Scientist: How does a binder grip a surface where greasy side chains sit among charged ones? This site, on a putative NUDIX hydrolase from Salmondvirus, mixes leucines, lysines and glutamates on helices beside an acidic turn. The binder is a nanobody.

The target sequence is: MKVILTLDEGDGRKPRKQSGVIPYRYNDEGDLEICMIRTKHANNWGLPKGGKEPDLSLEASAIKEAMEEAGLRGVPGKKIAKMEYVKGSTGRLQKVTWFLMQVHEELDNYLEVHQRERRWFSAEDALKKIDRDWKPVLKQAIKKLELGAS

The starting nanobody is: QVQLVESGGGLVQAGGSLRLSCAASGRTSSPRIMGWFRQAPGKERESVAAIILLLDFPHYADSVKGRFTISRDNSKNTVYLQMNSLKPEDTAVYYCAARRGGRGIGEEAYFYWGQGTQVTVSS

Predicted starting complex, target first:
């Protein structure tokens, strides 16, 4: 499991805990694809994530965000990364725990369907299009999936 | 269809070095993982090294870690295995192999295999 540290300590408050998923599937040719999201008008693609719910585990919170932000259901996988960053709007340090999720269902109606775009990418295109700061998380996910077992 | 051709094998004294090359050719989509396997007399074929081409990320068997280096030529479909500090137990036929990634085809996803090149390390 990889820890990604920022150069910035934030504003000194305790870090806010978040969790998210790397949603993936294999297409009919057996090729790995990654589902990414973005808000309308954003240039960069990201991954579903959100704050830890008080009454849910980090894993369960991440699954909930996948449904709410992307309309995705799937089988949760292993925890593959942690990252830290400072949230620009608040100055507060964030710690995000990332889980793999193999997607087996996409819903057409979900909480943020009108606020977000959802799209499937090849692994190569996903690396090109993802927000620069999240690229290490995606690389870790691809490494785990491409080298195989478990 | 992808064809894999190994080269660089031969006879070398213990402690010596060899560099194997694997050239991939064909019209189909490029493989995502290329690797090296070896089979010594009387033993089963075993993985030696692999590289995830998209990430330029290598992986090695414990028995060769620190002595062997897998790499590739970005401008060519060629993968290399630099073998240093060779030991008699490295004697084997070395095979280049290629696969597409994918969960459902794990290790069995190695669709393409070279003919093999003999490496013999004399004591």
């Amino acid at each position: 499991m990889k820890v990604i540290l920022t150069l910035d300590e934030g504003d000194g408050r305790k870090p806010r805990k978040q969790s998210g998923v790397i949603p993936y599937r294999y297409n009919d040719e057996g090729d790995l694809e990654i589902c990414m999201i973005r808000t309308k008008h954003a240039n960069n693609w990201g991954l579903p994530k959100g704050g830890k719910e008080p009454d849910l585990s980090l894993e369960a919170s991440a699954i909930k965000e996948a449904m709410e932000e992307a309309g995705l259901r799937g089988v949760p996988g292993k925890k593959i990364a942690k990252m830290e960053y400072v949230k620009g709007s608040t100055g507060r340090l964030q710690k995000v725990t990332w889980f793999l999720m193999q997607v087996h269902e996409e819903l057409d109606n979900y909480l943020e369907v009108h606020q977000r775009e959802r799209r499937w990418f090849s692994a190569e295109d996903a690396l090109k299009k993802i927000d620069r700061d999240w690229k290490p998380v995606l690389k870790q996910a691809i490494k785990k999936l491409e080298l195989g077992a478990s | 269809q992808v064809q894999l051709v190994e080269s660089g094998g031969g006879l070398v004294q213990a402690g010596g070095s060899l560099r194997l090359s694997c050239a991939a050719s064909g019209r189909t989509s490029s493989p995502r993982i290329m690797g090296w396997f070896r089979q010594a007399p009387g033993k089963e074929r075993e993985s030696v090294a692999a590289i995830i081409l998209l990430l330029d990320f290598p992986h090695y068997a414990d028995s060769v870690k620190g002595r062997f280096t897998i790499s590739r030529d970005n401008s060519k479909n060629t993968v290399y295995l630099q073998m240093n500090s060779l030991k008699p137990e490295d004697t084997a036929v070395y095979y280049c192999a290629a696969r597409r990634g994918g969960r459902g085809i794990g290790e069995e996803a190695y669709f393409y295999w070279g003919q093999g090149t003999q490496v013999t390390v004399s004591s």

Colleague: It has to cover the nonpolar patches while accommodating the charges. The nanobody's CDR2 lays Ile52, Leu54, Leu55 and Phe57 against the helices, while its Arg32 and Arg100 pair with target Asp31. Numbering is sequential along each chain, not by an antibody scheme. All structures and binding effects here are predictions, not experimental findings. Each step starts from the template, the best design so far.

Scientist: What does R100S do? That CDR3 arginine has a salt bridge to target Asp31.

Colleague: It is computed to be favorable and enters the template. Ser100 only grazes Asp31, and binder Phe57 loses contact with target Leu147. The contacts don't explain the gain, though the salt bridge may not repay the cost of confining a long side chain.

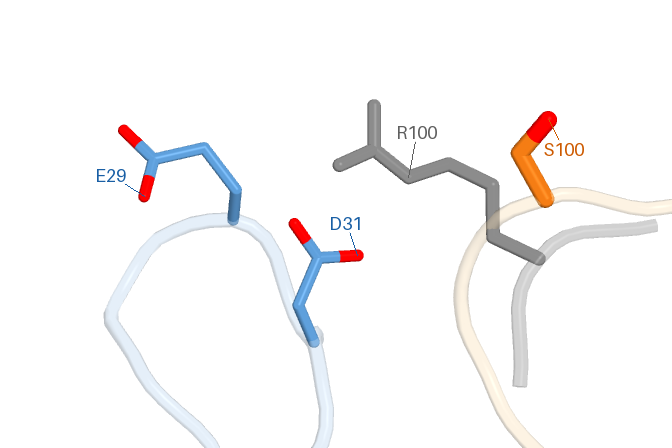
R100S near target Glu29 and Asp31, with the old side chain gray, the new one orange and target residues blue. Each close-up shows one of several predicted models, with close polar atoms joined by dashes; the text counts only contacts that most of the models share.

Scientist: And G101L, where the CDR3 glycine brushes target Gly30 and Asp31?

Colleague: That is expected to hurt badly, so the template stands. No reliable bound arrangement emerges. Leucine may crowd the turn or restrict a backbone that needs glycine's freedom.

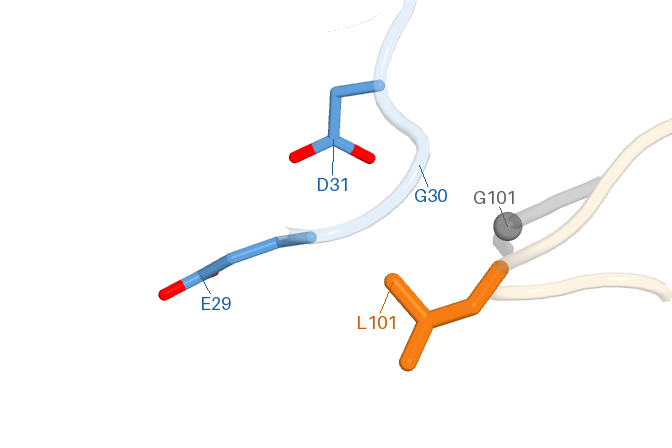
G101L beside target Glu29, Gly30 and Asp31.

Scientist: Ile105 in CDR3 rests against target Leu147. How does I105T fare?

Colleague: It is computed to be strongly unfavorable, and isoleucine stays. The nanobody can no longer be placed with confidence. Threonine is smaller and more polar, probably a poor partner for a leucine.

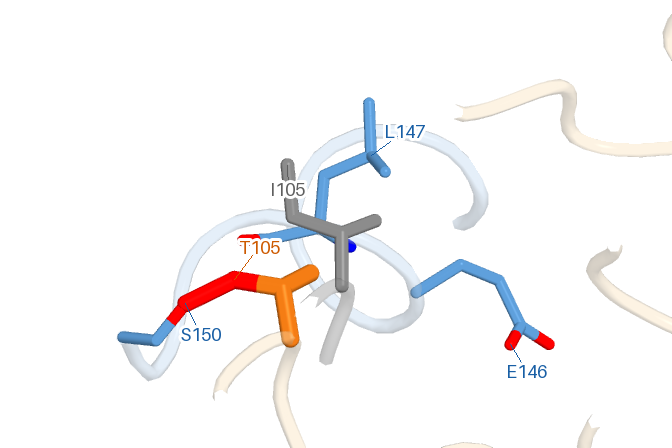
I105T with target Glu146, Leu147 and Ser150.

Scientist: What about F57D in CDR2, where the ring lies against target Lys143?

Colleague: The predicted effect is neutral, so the template keeps phenylalanine. Asp57 still touches Lys143 and adds a salt bridge to it, while binder Leu54 reaches target Ile142. The charge pair may simply offset the lost nonpolar surface.

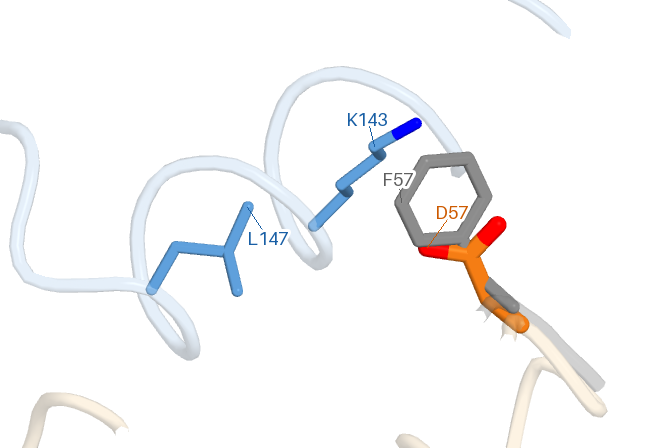
F57D with target Lys143 and Leu147.

Scientist: Leu54, also in CDR2, contacts target Ala123, Glu124 and Leu127. What comes of L54I?

Colleague: Little change is expected, and it isn't adopted. Ile54 trades Glu124 for target Ile142. Binder Arg32 gains contact with target Glu146 and a hydrogen bond to the backbone of target Gly30. The patch seems to accept either hydrophobic shape.

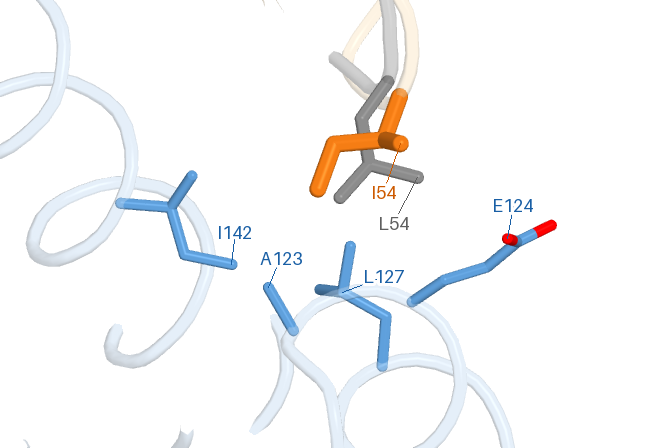
L54I among target Ala123, Glu124, Leu127 and Ile142.

Scientist: Gly104 in CDR3 hydrogen-bonds to target Glu146, backbone to backbone. What happens with G104L?

Colleague: This step is computed to be highly unfavorable and is discarded. There is no dependable model of the complex, but such a close backbone approach plausibly leaves no room for leucine.

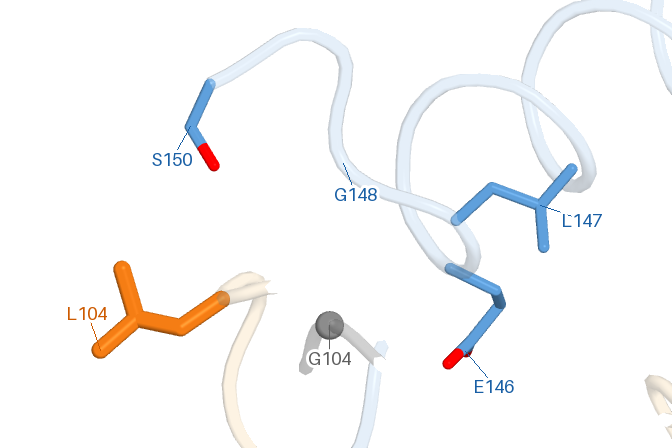
G104L near target Glu146, Leu147, Gly148 and Ser150.

Scientist: And P31L? That CDR1 proline has no persistent contact with the target.

Colleague: It is expected to help, and it joins R100S in the template. Leu31 makes no lasting contact either, but neighboring Arg32 loses its salt bridge to target Asp31 and settles against target Glu146. Removing proline's backbone constraint may let the loop reposition.

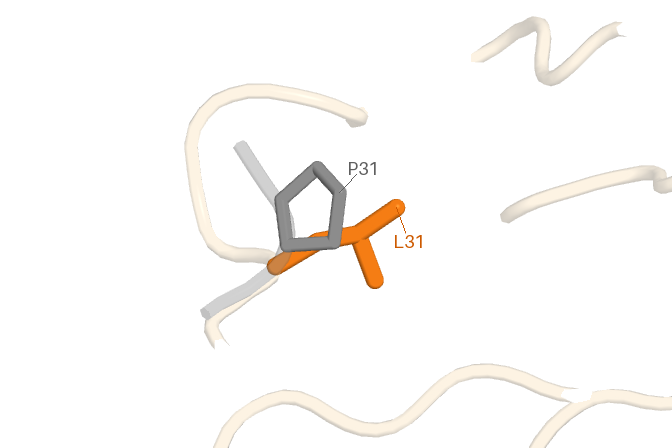
P31L, with no target residue close enough to be drawn.

Scientist: On this template, binder Gly101 just skims target Gly30. What does G101L do here?

Colleague: It is computed to be very unfavorable, so glycine remains. This time Leu101 is modelled against Gly30, but the contact apparently cannot compensate for added bulk or lost flexibility.

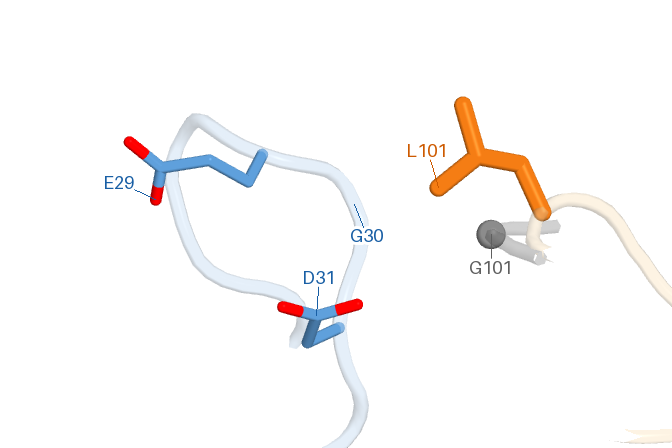
G101L with target Glu29, Gly30 and Asp31.

Scientist: Suppose S100R and R103P come together in CDR3. Ser100 has no stable contact, and Arg103 leans on target Tyr26.

Colleague: The pair is expected to hurt greatly, and neither is kept. Arg100 hydrogen-bonds to the backbone of target Glu29, and Pro103 still meets Tyr26. However, target Glu146 loses its salt bridge with binder Arg99 and its backbone bond with binder Gly104. The loop may be distorted, though this step alone can't apportion blame.

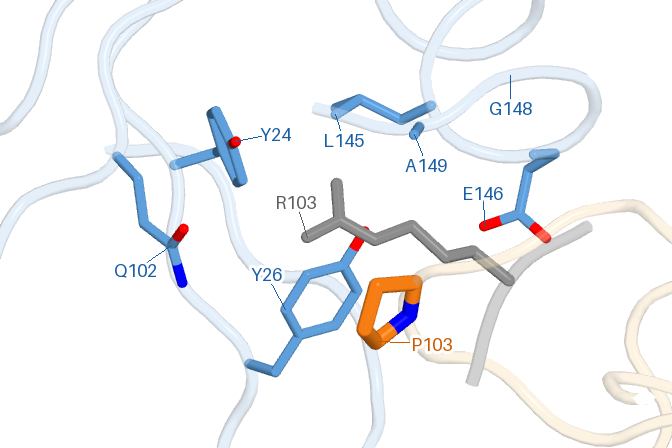
R103P from the paired substitution, with target residues including Tyr26, Glu146 and Gly148.

Scientist: What about S100R alone, replacing that same unengaged serine?

Colleague: It too is computed to be strongly unfavorable, leaving the template unchanged. Arg100 lies against target Glu29 and bonds to its backbone. Meanwhile, binder Arg32 loses a salt bridge to target Glu146, and binder Arg103 leaves target Tyr26. Reaching for Glu29 may pull the loops away from better contacts.

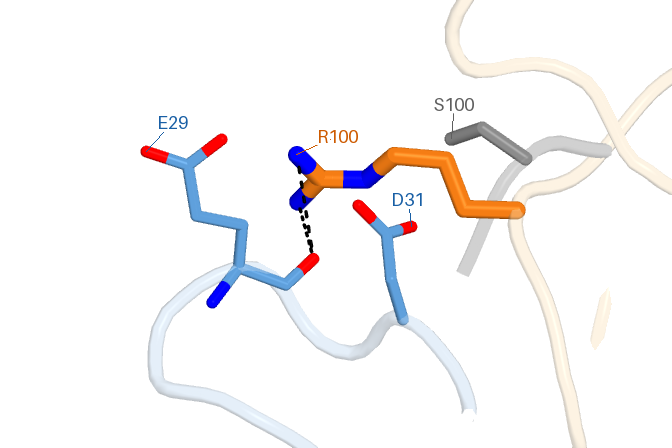
S100R beside target Glu29 and Asp31.

Scientist: Binder Phe57 still rests on target Lys143. How does F57D fare with Leu31 present?

Colleague: The prediction is essentially unchanged, and Phe57 is retained. Aspartate again keeps the contact and forms a salt bridge. Lysine has both a hydrocarbon stem and a charged tip, which may be why either partner serves.

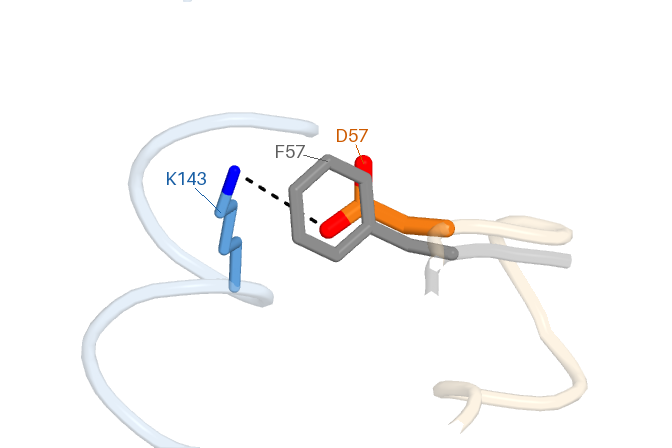
F57D next to target Lys143.

Scientist: And R103P by itself, at the arginine touching target Tyr26?

Colleague: It is expected to hurt severely and is dropped. No trustworthy placement results. Proline restricts the backbone and removes an amide hydrogen, which could disturb the loop just before binder Gly104.

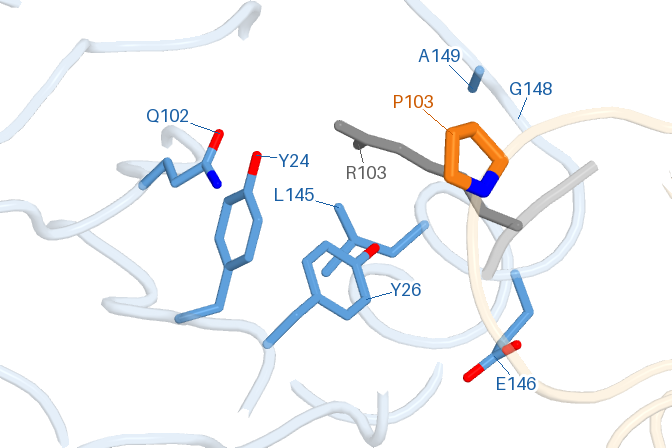
R103P with target residues including Tyr24, Tyr26 and Glu146.

Scientist: What about I33V with I105L? Ile33 in CDR1 hardly reaches target Glu146, while Ile105 in CDR3 sits on target Leu147.

Colleague: Together they are computed to be favorable, and both enter the template. Val33 still grazes Glu146, Leu105 keeps the Leu147 contact, and binder Arg103 now meets target Gly148. Reshaped hydrophobic side chains may seat the loops better, but neither substitution can be credited separately.

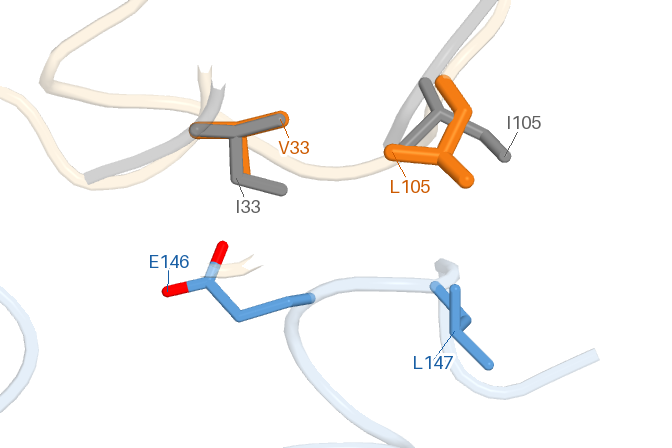
I105L and I33V with target Glu146 and Leu147.

Scientist: With binder Arg103 against target Gly148, what does R103P do?

Colleague: It is plainly unfavorable in the computation, though less so than before, and arginine stays. Pro103 preserves the Gly148 contact, so contacts don't explain the loss. Backbone restriction or the missing charge might.

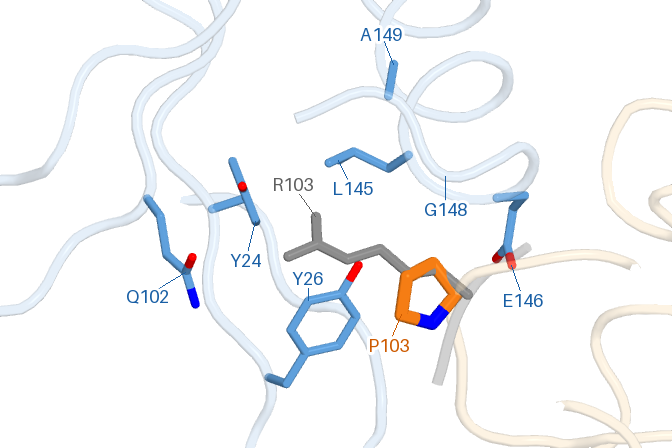
R103P with target residues including Tyr26, Gly148 and Ala149.

Scientist: And S100R on this template, where the serine still lacks a steady partner?

Colleague: It is expected to make no appreciable difference, so serine is kept. Arg100 forms a salt bridge with target Asp31. Its cost evidently depends on the surrounding sequence, but in no comparison does it beat serine.

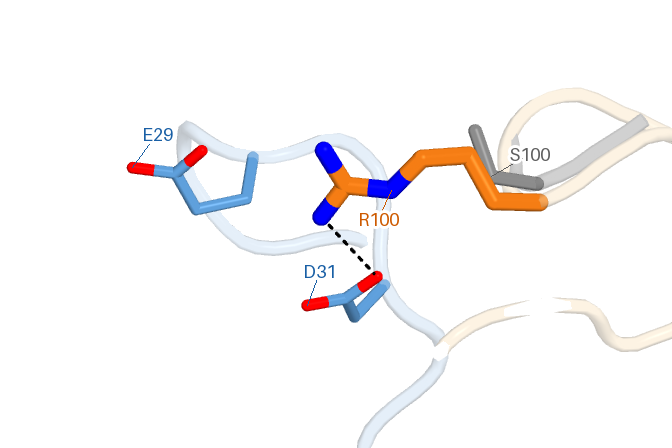
S100R near target Glu29 and Asp31.

Scientist: Which design is best overall?

Colleague: The one carrying P31L, I33V, R100S and I105L. It is computed to be far more favorable than the start, with moderate confidence in its modelled interface.

Its sequence is: QVQLVESGGGLVQAGGSLRLSCAASGRTSSLRVMGWFRQAPGKERESVAAIILLLDFPHYADSVKGRFTISRDNSKNTVYLQMNSLKPEDTAVYYCAARSGGRGLGEEAYFYWGQGTQVTVSS

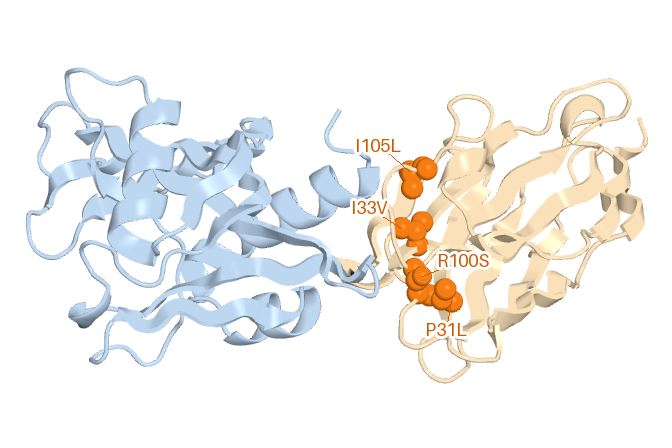
The whole final complex, with the target pale blue, the binder pale orange and side chains that differ from the start as orange spheres.

Scientist: So what does this target want from a binder?

Colleague: The predictions favor hydrophobic cover on its helices. Binder Ile52 and Leu55 lie along the target's Lys139 to Leu147 stretch, and binder Leu105 meets Leu147. Binder position 54 takes leucine or isoleucine by target Ala123 and Leu127, while position 57 takes phenylalanine or aspartate against target Lys143.

Target Glu146 is the modelled polar anchor, with salt bridges from binder Arg32 and Arg99 and a backbone bond from binder Gly104. In the surrounding binder loops, the predictions favor leucine at 31, serine at 100, arginine at 103 and glycine at 101 and 104. They argue against bulk at those glycines, proline at 103 and polar threonine at 105, and against assuming that an extra salt bridge will help.